Nanobody design against a DUF4277 domain-containing protein

The target is a DUF4277 domain-containing protein from Cyanophyceae.

Target sequence: MAHLPQQIISERIDDVVLLLEVMKKMGLPEILNQYLPRHWKQEGLDWGWVACIWLSYIISQGDHRKVRVREWVEQRHYTIEQVCGIKIRETDFTDDRLGILLKRLSKPETWK

Starting nanobody, numbered sequentially along the chain: EVQLVESGGGLVQAGGSLRLSCVASGITSGLNFMAWYRQPPGNERDWVATIIIPVKLYADSVKGRFTVSRDNAKNTLYLQMNSLEPEDTATYYCWDILKNIWGQGTLVTVSS

The predicted pose of the binder on its target:
Amino acid sequence: MAHLPQQIISERIDDVVLLLEVMKKMGLPEILNQYLPRHWKQEGLDWGWVACIWLSYIISQGDHRKVRVREWVEQRHYTIEQVCGIKIRETDFTDDRLGILLKRLSKPETWK
Amino acid sequence: EVQLVESGGGLVQAGGSLRLSCVASGITSGLNFMAWYRQPPGNERDWVATIIIPVKLYADSVKGRFTVSRDNAKNTLYLQMNSLEPEDTATYYCWDILKNIWGQGTLVTVSS
Repeated sequence: MAHLPQQIISERIDDVVLLLEVMKKMGLPEILNQYLPRHWKQEGLDWGWVACIWLSYIISQGDHRKVRVREWVEQRHYTIEQVCGIKIRETDFTDDRLGILLKRLSKPETWK
Repeated sequence: EVQLVESGGGLVQAGGSLRLSCVASGITSGLNFMAWYRQPPGNERDWVATIIIPVKLYADSVKGRFTVSRDNAKNTLYLQMNSLEPEDTATYYCWDILKNIWGQGTLVTVSS
């Protein structure tokens, strides 16, 4: 009966699922895509989904640092894909990719 | 540089209401990615609410009781807190997610 570590891990995964489901149902990825259009040559996730998954990391971990996001996503890869109905590539959450995202989100012209 | 200053905290009876303000000074990107966190006495900081453009996200413990909003003309983020419970006692912080800047906090005490 004392499976507390396993239950804690499951509950943290469930919290991520709930957060992503809410973001999906509210249309947040689609809203962000309107401000962050993907270049036609760009492969991988639309910027809206990259942003939403990154925000889920920030909210769940209280950590703004980009360097740990990739590991966090990898540990939850299957769950995120199933909940969101997306395909995550190994390069979608690199420091370079997240750096590009942060730079775009920080520009005032993005939001005009 | 951006600075965030919270205000509106104080002592309130259970069941009461408070509205917290977070005034941003300096050049902002329109308060597009903002959050409220709280730190109960002797405990870790907990997520309360996030506002991302028109989308608002809430922790389960405050859903239906708290409302986040903003007034861009005044560079101010608000947290309306209704039906307050003693468990809501904490120092409340606002956070500019994109700039990774925290305010100094405002104390809310809910007495039974």

All structures and binding effects described here are computed, and however plausible they seem, none has been measured.

Round 1 changes the binder's phenylalanine 33 to tyrosine in CDR1 and asparagine 100 to aspartate in CDR3. The variant is predicted to bind far worse than the starting design and cannot be placed reliably. Phe33 originally lies against the target's Leu55, Leu105 and Trp111, while Asn100 meets target His64. Burying a hydroxyl among those nonpolar groups could be costly, but the two changes are not separated here.

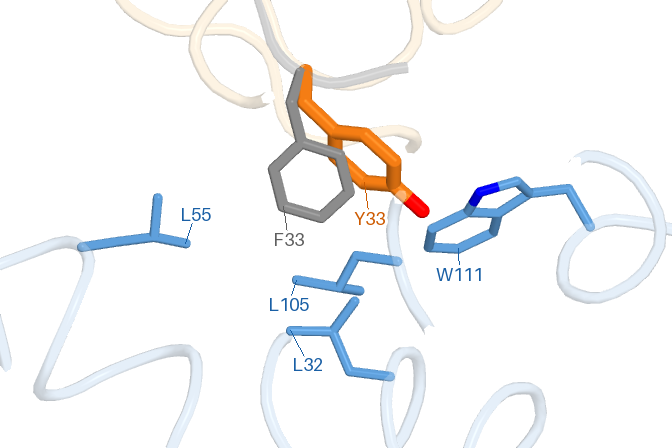
Phenylalanine 33 to tyrosine, overlaid on the earlier pose near target Leu55, Leu105 and Trp111, with the old side chain gray, the new one orange and the target's residues blue. Throughout, dashed lines are the polar contacts of just the one model drawn; the description keeps to bonds found in a majority of the models.

Round 2 takes phenylalanine 33 to tryptophan and, in CDR2, isoleucine 52 to tryptophan. The modelled interface deteriorates sharply, leaving no dependable pose. Ile52 normally touches target Leu28 and shares target Leu55 with Phe33, so two bulky rings may overcrowd the same patch.

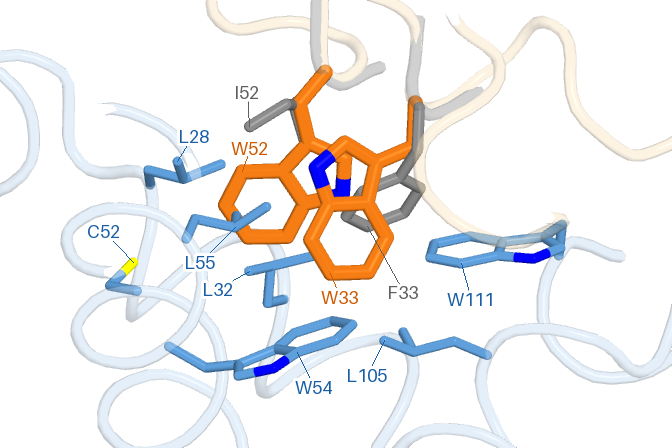
Phenylalanine 33 to tryptophan and isoleucine 52 to tryptophan, overlaid on the earlier pose near target Leu28, Leu55 and Trp111.

In round 3, two CDR2 changes, isoleucine 53 to proline and valine 55 to glycine, are predicted to impair binding. The binding mode becomes uncertain. Ile53 had covered target Trp111, and Val55 had met target Met26 and Leu28. Both replacements remove hydrophobic surface and could reshape the loop.

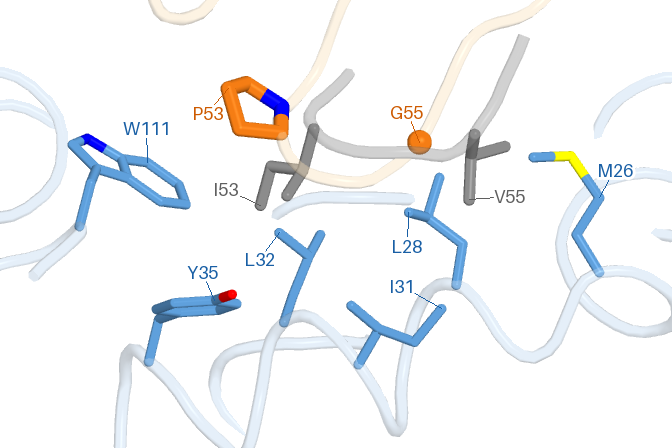
Isoleucine 53 to proline and valine 55 to glycine, with target Met26, Leu28 and Trp111.

Round 4 changes threonine 28 to aspartate and serine 29 to tyrosine in CDR1. The modelled interface improves greatly. Thr28 had no lasting contact, and Ser29 only grazed target Ser106 and Trp111. Now Asp28 rests on target Pro108, while Tyr29 lies against Ser106 and forms a backbone hydrogen bond with Trp111. Elsewhere, binder Ile53, Pro54 and Leu98 pick up target Leu32, Ile31 and Leu102, respectively. The pair seems to anchor a loosely engaged loop, and the variant becomes the parent sequence.

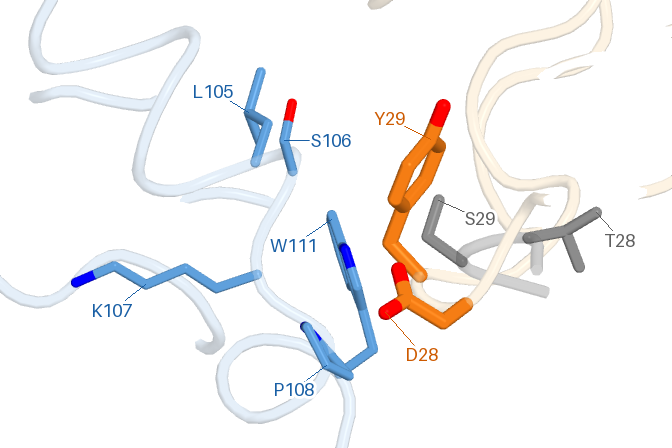
Threonine 28 to aspartate and serine 29 to tyrosine, with target Ser106, Pro108 and Trp111.

Round 5 combines leucine 57 to methionine in CDR2 with isoleucine 97 to lysine in CDR3. The predicted effect is strongly negative, and the complex is no longer modelled with confidence. In the parent sequence, Leu57 touches target Val22 and Met23, and Ile97 touches target Leu55. Methionine is a mild substitution, so a lysine charge on a nonpolar surface is the likelier, though unproven, cause. The parent sequence stays.

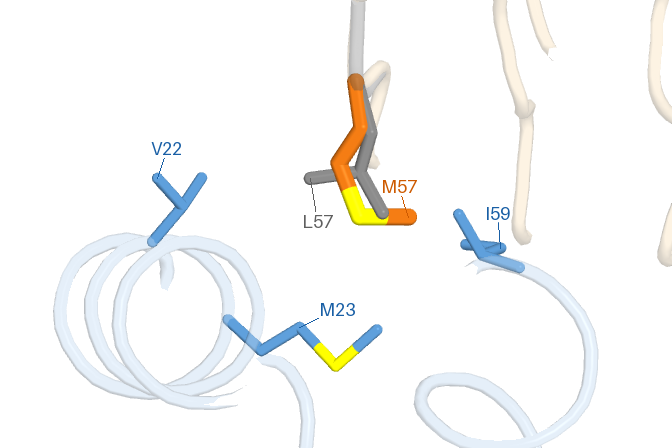
Leucine 57 to methionine, overlaid on the earlier pose near target Val22, Met23 and Ile59.

Round 6 makes one change in CDR3, leucine 98 to isoleucine, and the design is predicted to bind better. Leu98 reached target Trp54, Leu102 and Leu105, whereas Ile98 sits on Leu105 and Ser106 and neighboring Ile97 takes over Trp54. Binder Thr50, Ile53 and Leu57 lose their respective contacts with target Ile59, Leu32 and Val22. Since contacts are lost on balance, the benefit may lie in how the branched side chain fits. Ile98 is carried forward.

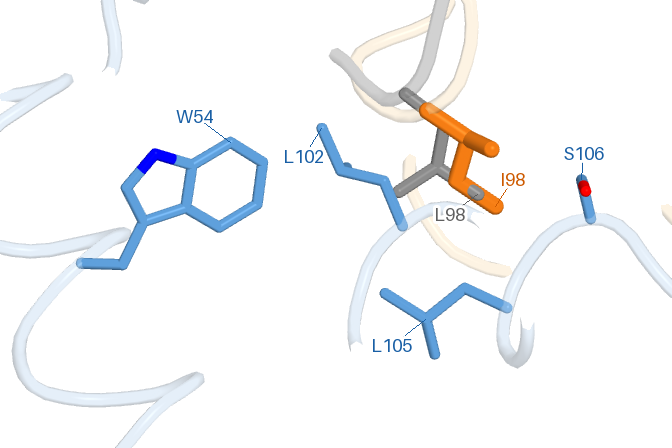
Leucine 98 to isoleucine, with target Trp54, Leu102, Leu105 and Ser106.

Round 7 changes lysine 56 to proline in CDR2, and predicted binding is essentially unchanged. Either residue only brushes target Met26. Binder Phe33 gains target Trp54 and Ile52 gains target Leu32, while Ile97 loses target Leu55. These shifts bring no net benefit, and the change is not kept.

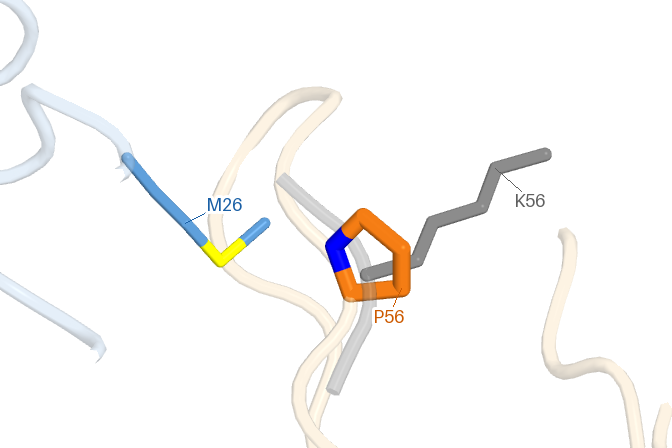
Lysine 56 to proline, beside target Met26.

Round 8 pairs lysine 56 to proline with proline 54 to glutamine, also in CDR2. The predicted effect is positive. Pro54 was by now only skimming target Ile31, and Gln54 has no persistent partner. Pro56 still brushes Met26, and the surrounding shifts repeat those of round 7. That comparison points to Gln54, at least alongside Pro56, but the contacts do not explain the gain. Both changes enter the parent sequence.

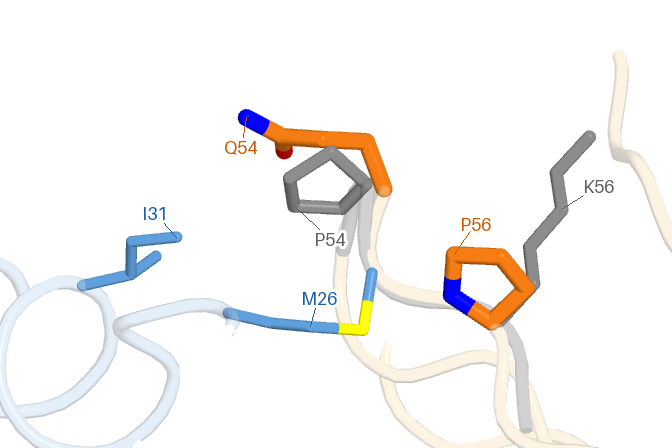
Proline 54 to glutamine and lysine 56 to proline, with target Met26 and Ile31.

In round 9, aspartate 28 to leucine and isoleucine 98 to asparagine give a variant that is far inferior by the score. No trustworthy pose emerges. Asp28 had rested on target Pro108, and Ile98 on target Leu105 and Ser106. A polar amide probably suits Leu105 poorly, though Leu28 in the binder may share the blame.

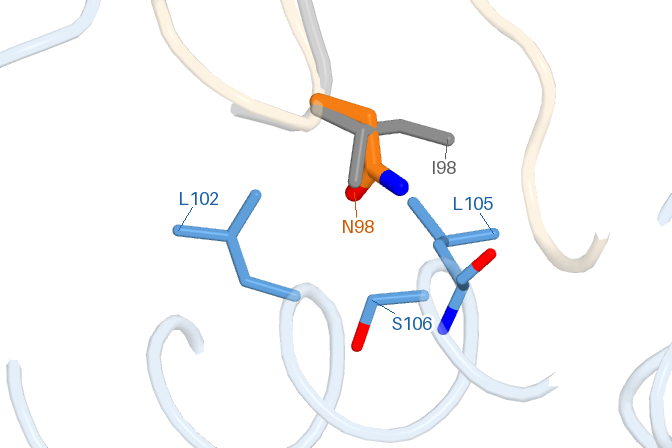
Isoleucine 98 to asparagine, overlaid on the earlier pose near target Leu102, Leu105 and Ser106.

Round 10 changes asparagine 32 to glycine in CDR1 and isoleucine 97 to threonine. The modelled interface deteriorates. Asn32 lay against target Trp111, which glycine hardly reaches, while Thr97 keeps the contact with target Trp54. Binder Thr50 gains target Leu55, but Tyr29 loses both Ser106 and its hydrogen bond to Trp111. A more flexible CDR1 could account for that loosening.

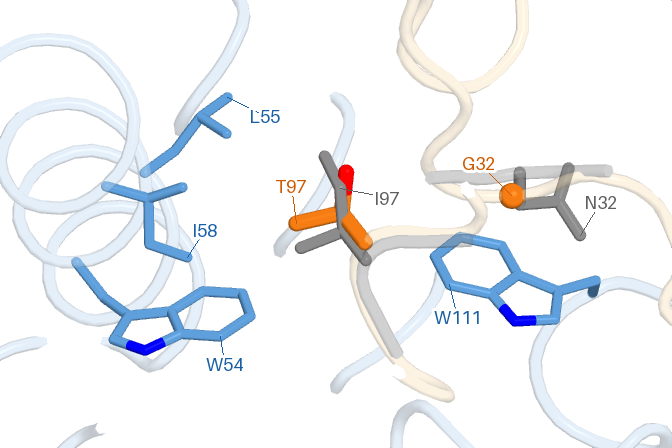
Asparagine 32 to glycine and isoleucine 97 to threonine, with target Trp54, Leu55 and Trp111.

Round 11 tries tyrosine 29 to glutamate with asparagine 32 to valine, and the pair is predicted to impair binding severely. Val32 preserves the contact with target Trp111. Glu29, however, gives up the Ser106 contact and the hydrogen bond, and only skims target Pro108 and Lys112. Binder Ile52 also loses target Leu32. Disengagement at position 29 is the most visible candidate for the decline.

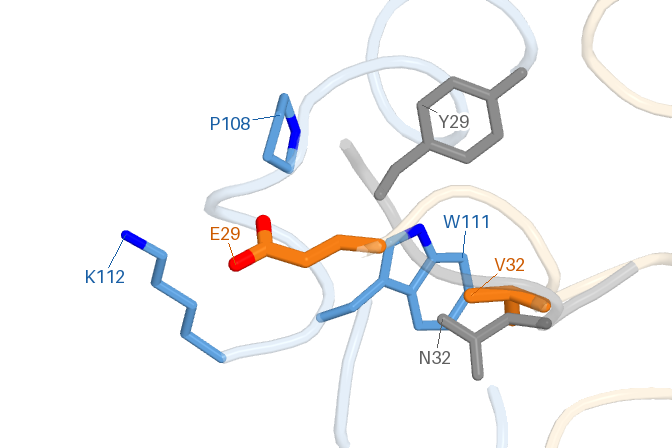
Tyrosine 29 to glutamate and asparagine 32 to valine, with the old binder overlaid on the new pose near target Pro108, Trp111 and Lys112.

Round 12 changes aspartate 28 to tryptophan and isoleucine 98 to phenylalanine. The result is predicted to bind much worse. Trp28 lets go of target Pro108, while Phe98 leaves Ser106 and spreads over target Trp54, Leu55, Ile58, Leu102 and Leu105. Tyr29 gains contacts with Pro108 and Trp111 but loses its hydrogen bond. Binder Phe33 loses Trp54, and target Leu32 passes from Ile52 to Ile53. The larger ring at 98 may win its contacts by displacing its neighbors.

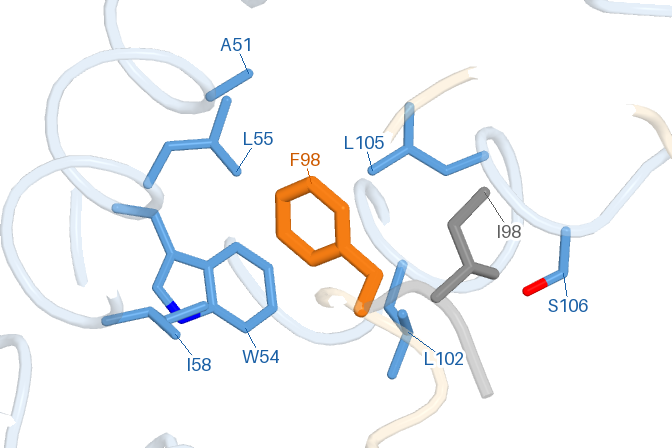
Isoleucine 98 to phenylalanine, with target Trp54, Leu55, Ile58, Leu102 and Leu105.

Round 13 brings leucine 57 to isoleucine and isoleucine 98 to valine, with a negative predicted effect. Position 57 still meets target Met23, position 98 still meets target Leu105 and Ser106, and Ile97 regains target Leu55. The contacts do not explain the loss, although valine may fill its site less completely.

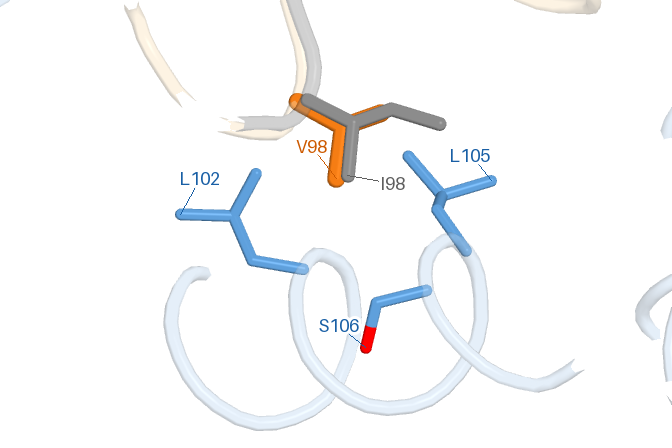
Isoleucine 98 to valine, with target Leu102, Leu105 and Ser106.

With tyrosine 29 to threonine and isoleucine 52 to leucine, round 14 is inferior by the score. Thr29 touches target Ser106, Pro108 and Trp111 but lacks the hydrogen bond. Leu52 keeps target Leu28 and Leu55 and cedes Leu32 to Ile53. Binder Thr50 and Ile98 gain contacts, while Phe33 loses target Trp54 and Leu57 loses target Met23. Either change could be behind this less favorable arrangement.

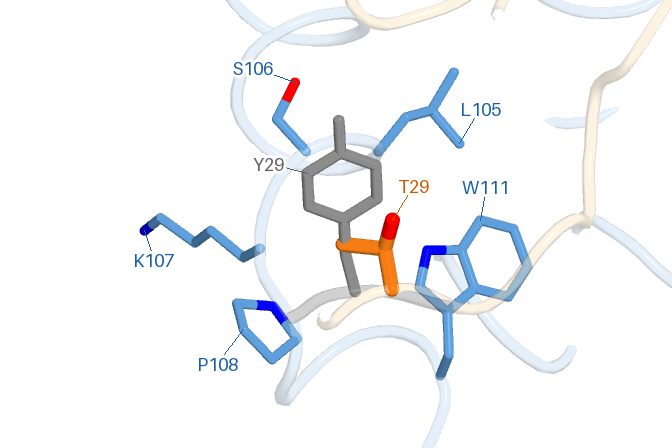
Tyrosine 29 to threonine, with target Ser106, Pro108 and Trp111.

Round 15 changes asparagine 100 to serine, and the modelled interface holds about level. Asn100 lies against target His64 and Arg65. Ser100 drops Arg65 but adds a hydrogen bond to His64, apparently an even trade. The parent sequence keeps Asn100.

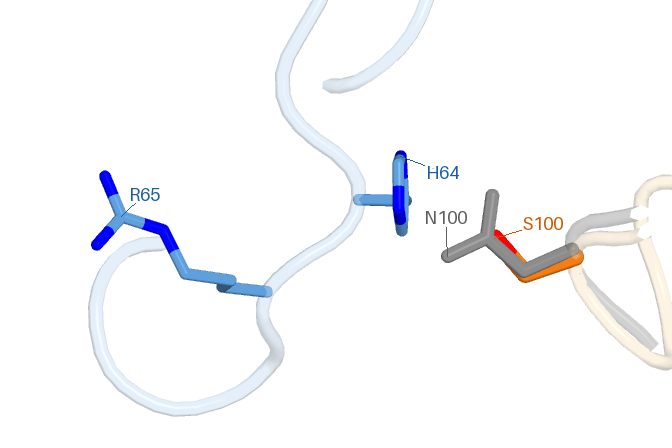
Asparagine 100 to serine, with target His64 and Arg65.

In round 16, tyrosine 29 to asparagine and asparagine 100 to aspartate have a neutral predicted effect and are not retained. Asn29 replaces the tyrosine's interactions with a hydrogen bond to the backbone of target Ser106 and a contact with Pro108. Asp100 drifts from His64 and Arg65, and Ile98 gains target Trp54. Position 29 therefore seems not to need a ring if it finds another polar anchor.

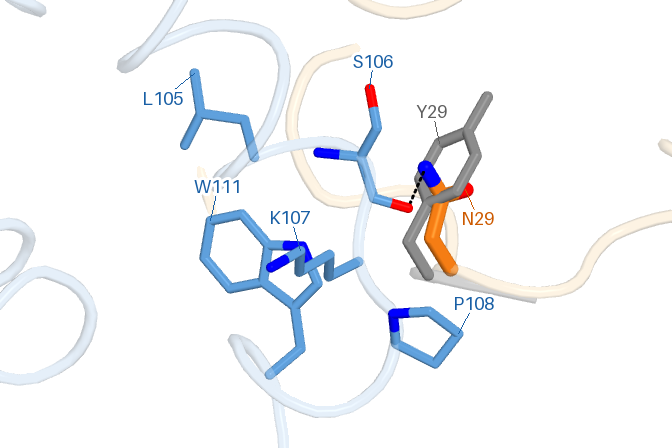
Tyrosine 29 to asparagine, with target Ser106, Pro108 and Trp111.

Round 17 changes lysine 99 to alanine in CDR3 and asparagine 100 to aspartate. The variant is predicted to bind about as well as the parent sequence, which stays. Lys99 only grazed target Arg65 and Ser106, and Ala99 has no regular contact. Asp100 just brushes His64, and Phe33 loses target Trp54. Both changed positions appear peripheral. The tolerance of Asp100 also casts suspicion on Tyr33 in round 1, though the background has since changed.

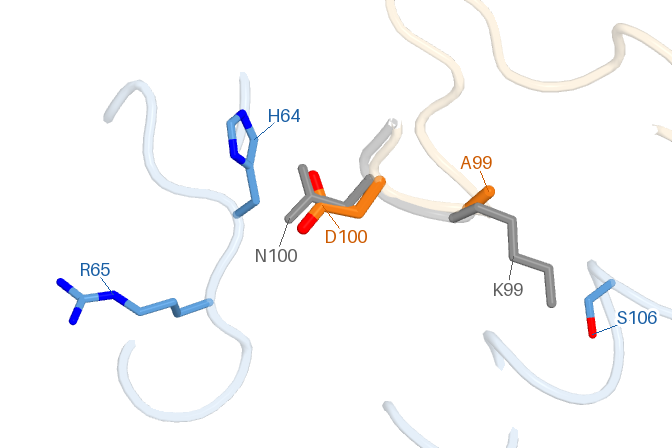
Lysine 99 to alanine and asparagine 100 to aspartate, with target His64, Arg65 and Ser106.

Round 18 combines tyrosine 29 to valine with leucine 57 to proline. The modelled interface deteriorates drastically, and the binder's position becomes unreliable. The changes remove the residue that engaged target Ser106 and Trp111 and the one that covered target Met23. Valine has no polar side chain to offer, and proline may distort the strand leaving CDR2.

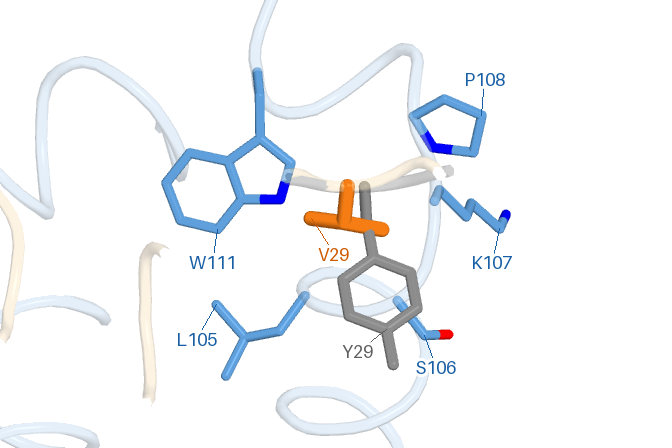
Tyrosine 29 to valine, overlaid on the earlier pose near target Ser106, Pro108 and Trp111.

Round 19 changes aspartate 28 to glutamate and isoleucine 52 to phenylalanine, which is predicted to impair binding. Glu28 retains target Pro108. Phe52 keeps target Leu28 and Leu55, trading Leu32 for Met23 and Ile59. Binder Ile53 gains target Ile31 and Leu32, and Gln54 also reaches Ile31, but Tyr29 loses its hydrogen bond and Phe33 loses target Trp54. The added bulk may shift the binder off its preferred seat.

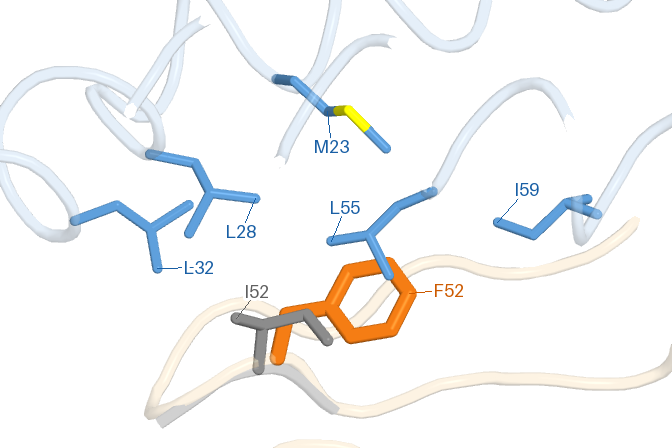
Isoleucine 52 to phenylalanine, with target Met23, Leu28, Leu32, Leu55 and Ile59.

The best design is the parent sequence from round 8, carrying Asp28, Tyr29, Gln54, Pro56 and Ile98. It is predicted to bind far better than the starting nanobody, and its interface is modelled with confidence.

Final sequence: EVQLVESGGGLVQAGGSLRLSCVASGIDYGLNFMAWYRQPPGNERDWVATIIIQVPLYADSVKGRFTVSRDNAKNTLYLQMNSLEPEDTATYYCWDIIKNIWGQGTLVTVSS

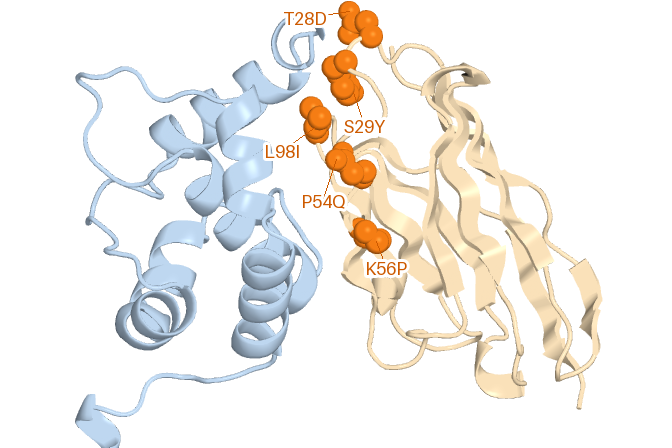
The whole final complex, with the target pale blue, the binder pale orange and the side chains that differ from the start as orange spheres.

The predictions favor closely fitted hydrophobic side chains over this target's helices. Binder Phe33 is central, meeting target Leu32, Trp54, Leu55, Leu105 and Trp111. Around it, isoleucines at 52, 53, 97 and 98 cover target Leu28, Tyr35, Trp54 and Leu105, among others, while Val55 and Leu57 meet target Met26 and Met23. Binder Trp47 lies on target Leu19 and Ile59, and Trp95 on Ile58 and His64, though neither was varied. Isoleucine at 98 is the one gain shown by a single change.

Near target Ser106 to Trp111, the models prefer an acidic Asp28, an Asn32 against Trp111, and a residue at 29 that makes a hydrogen bond, as tyrosine and asparagine do. Positions 56, 99 and 100 appear forgiving, and Gln54 is favored alongside Pro56 without a lasting contact. With the caution that most losses came from paired changes, the predictions argue against larger rings at 33, 52 and 98, polar or charged groups at 97 and 98, glycine at 32 or 55, and proline at 53 or 57. Extra contacts are not favored when they come at the expense of the existing fit.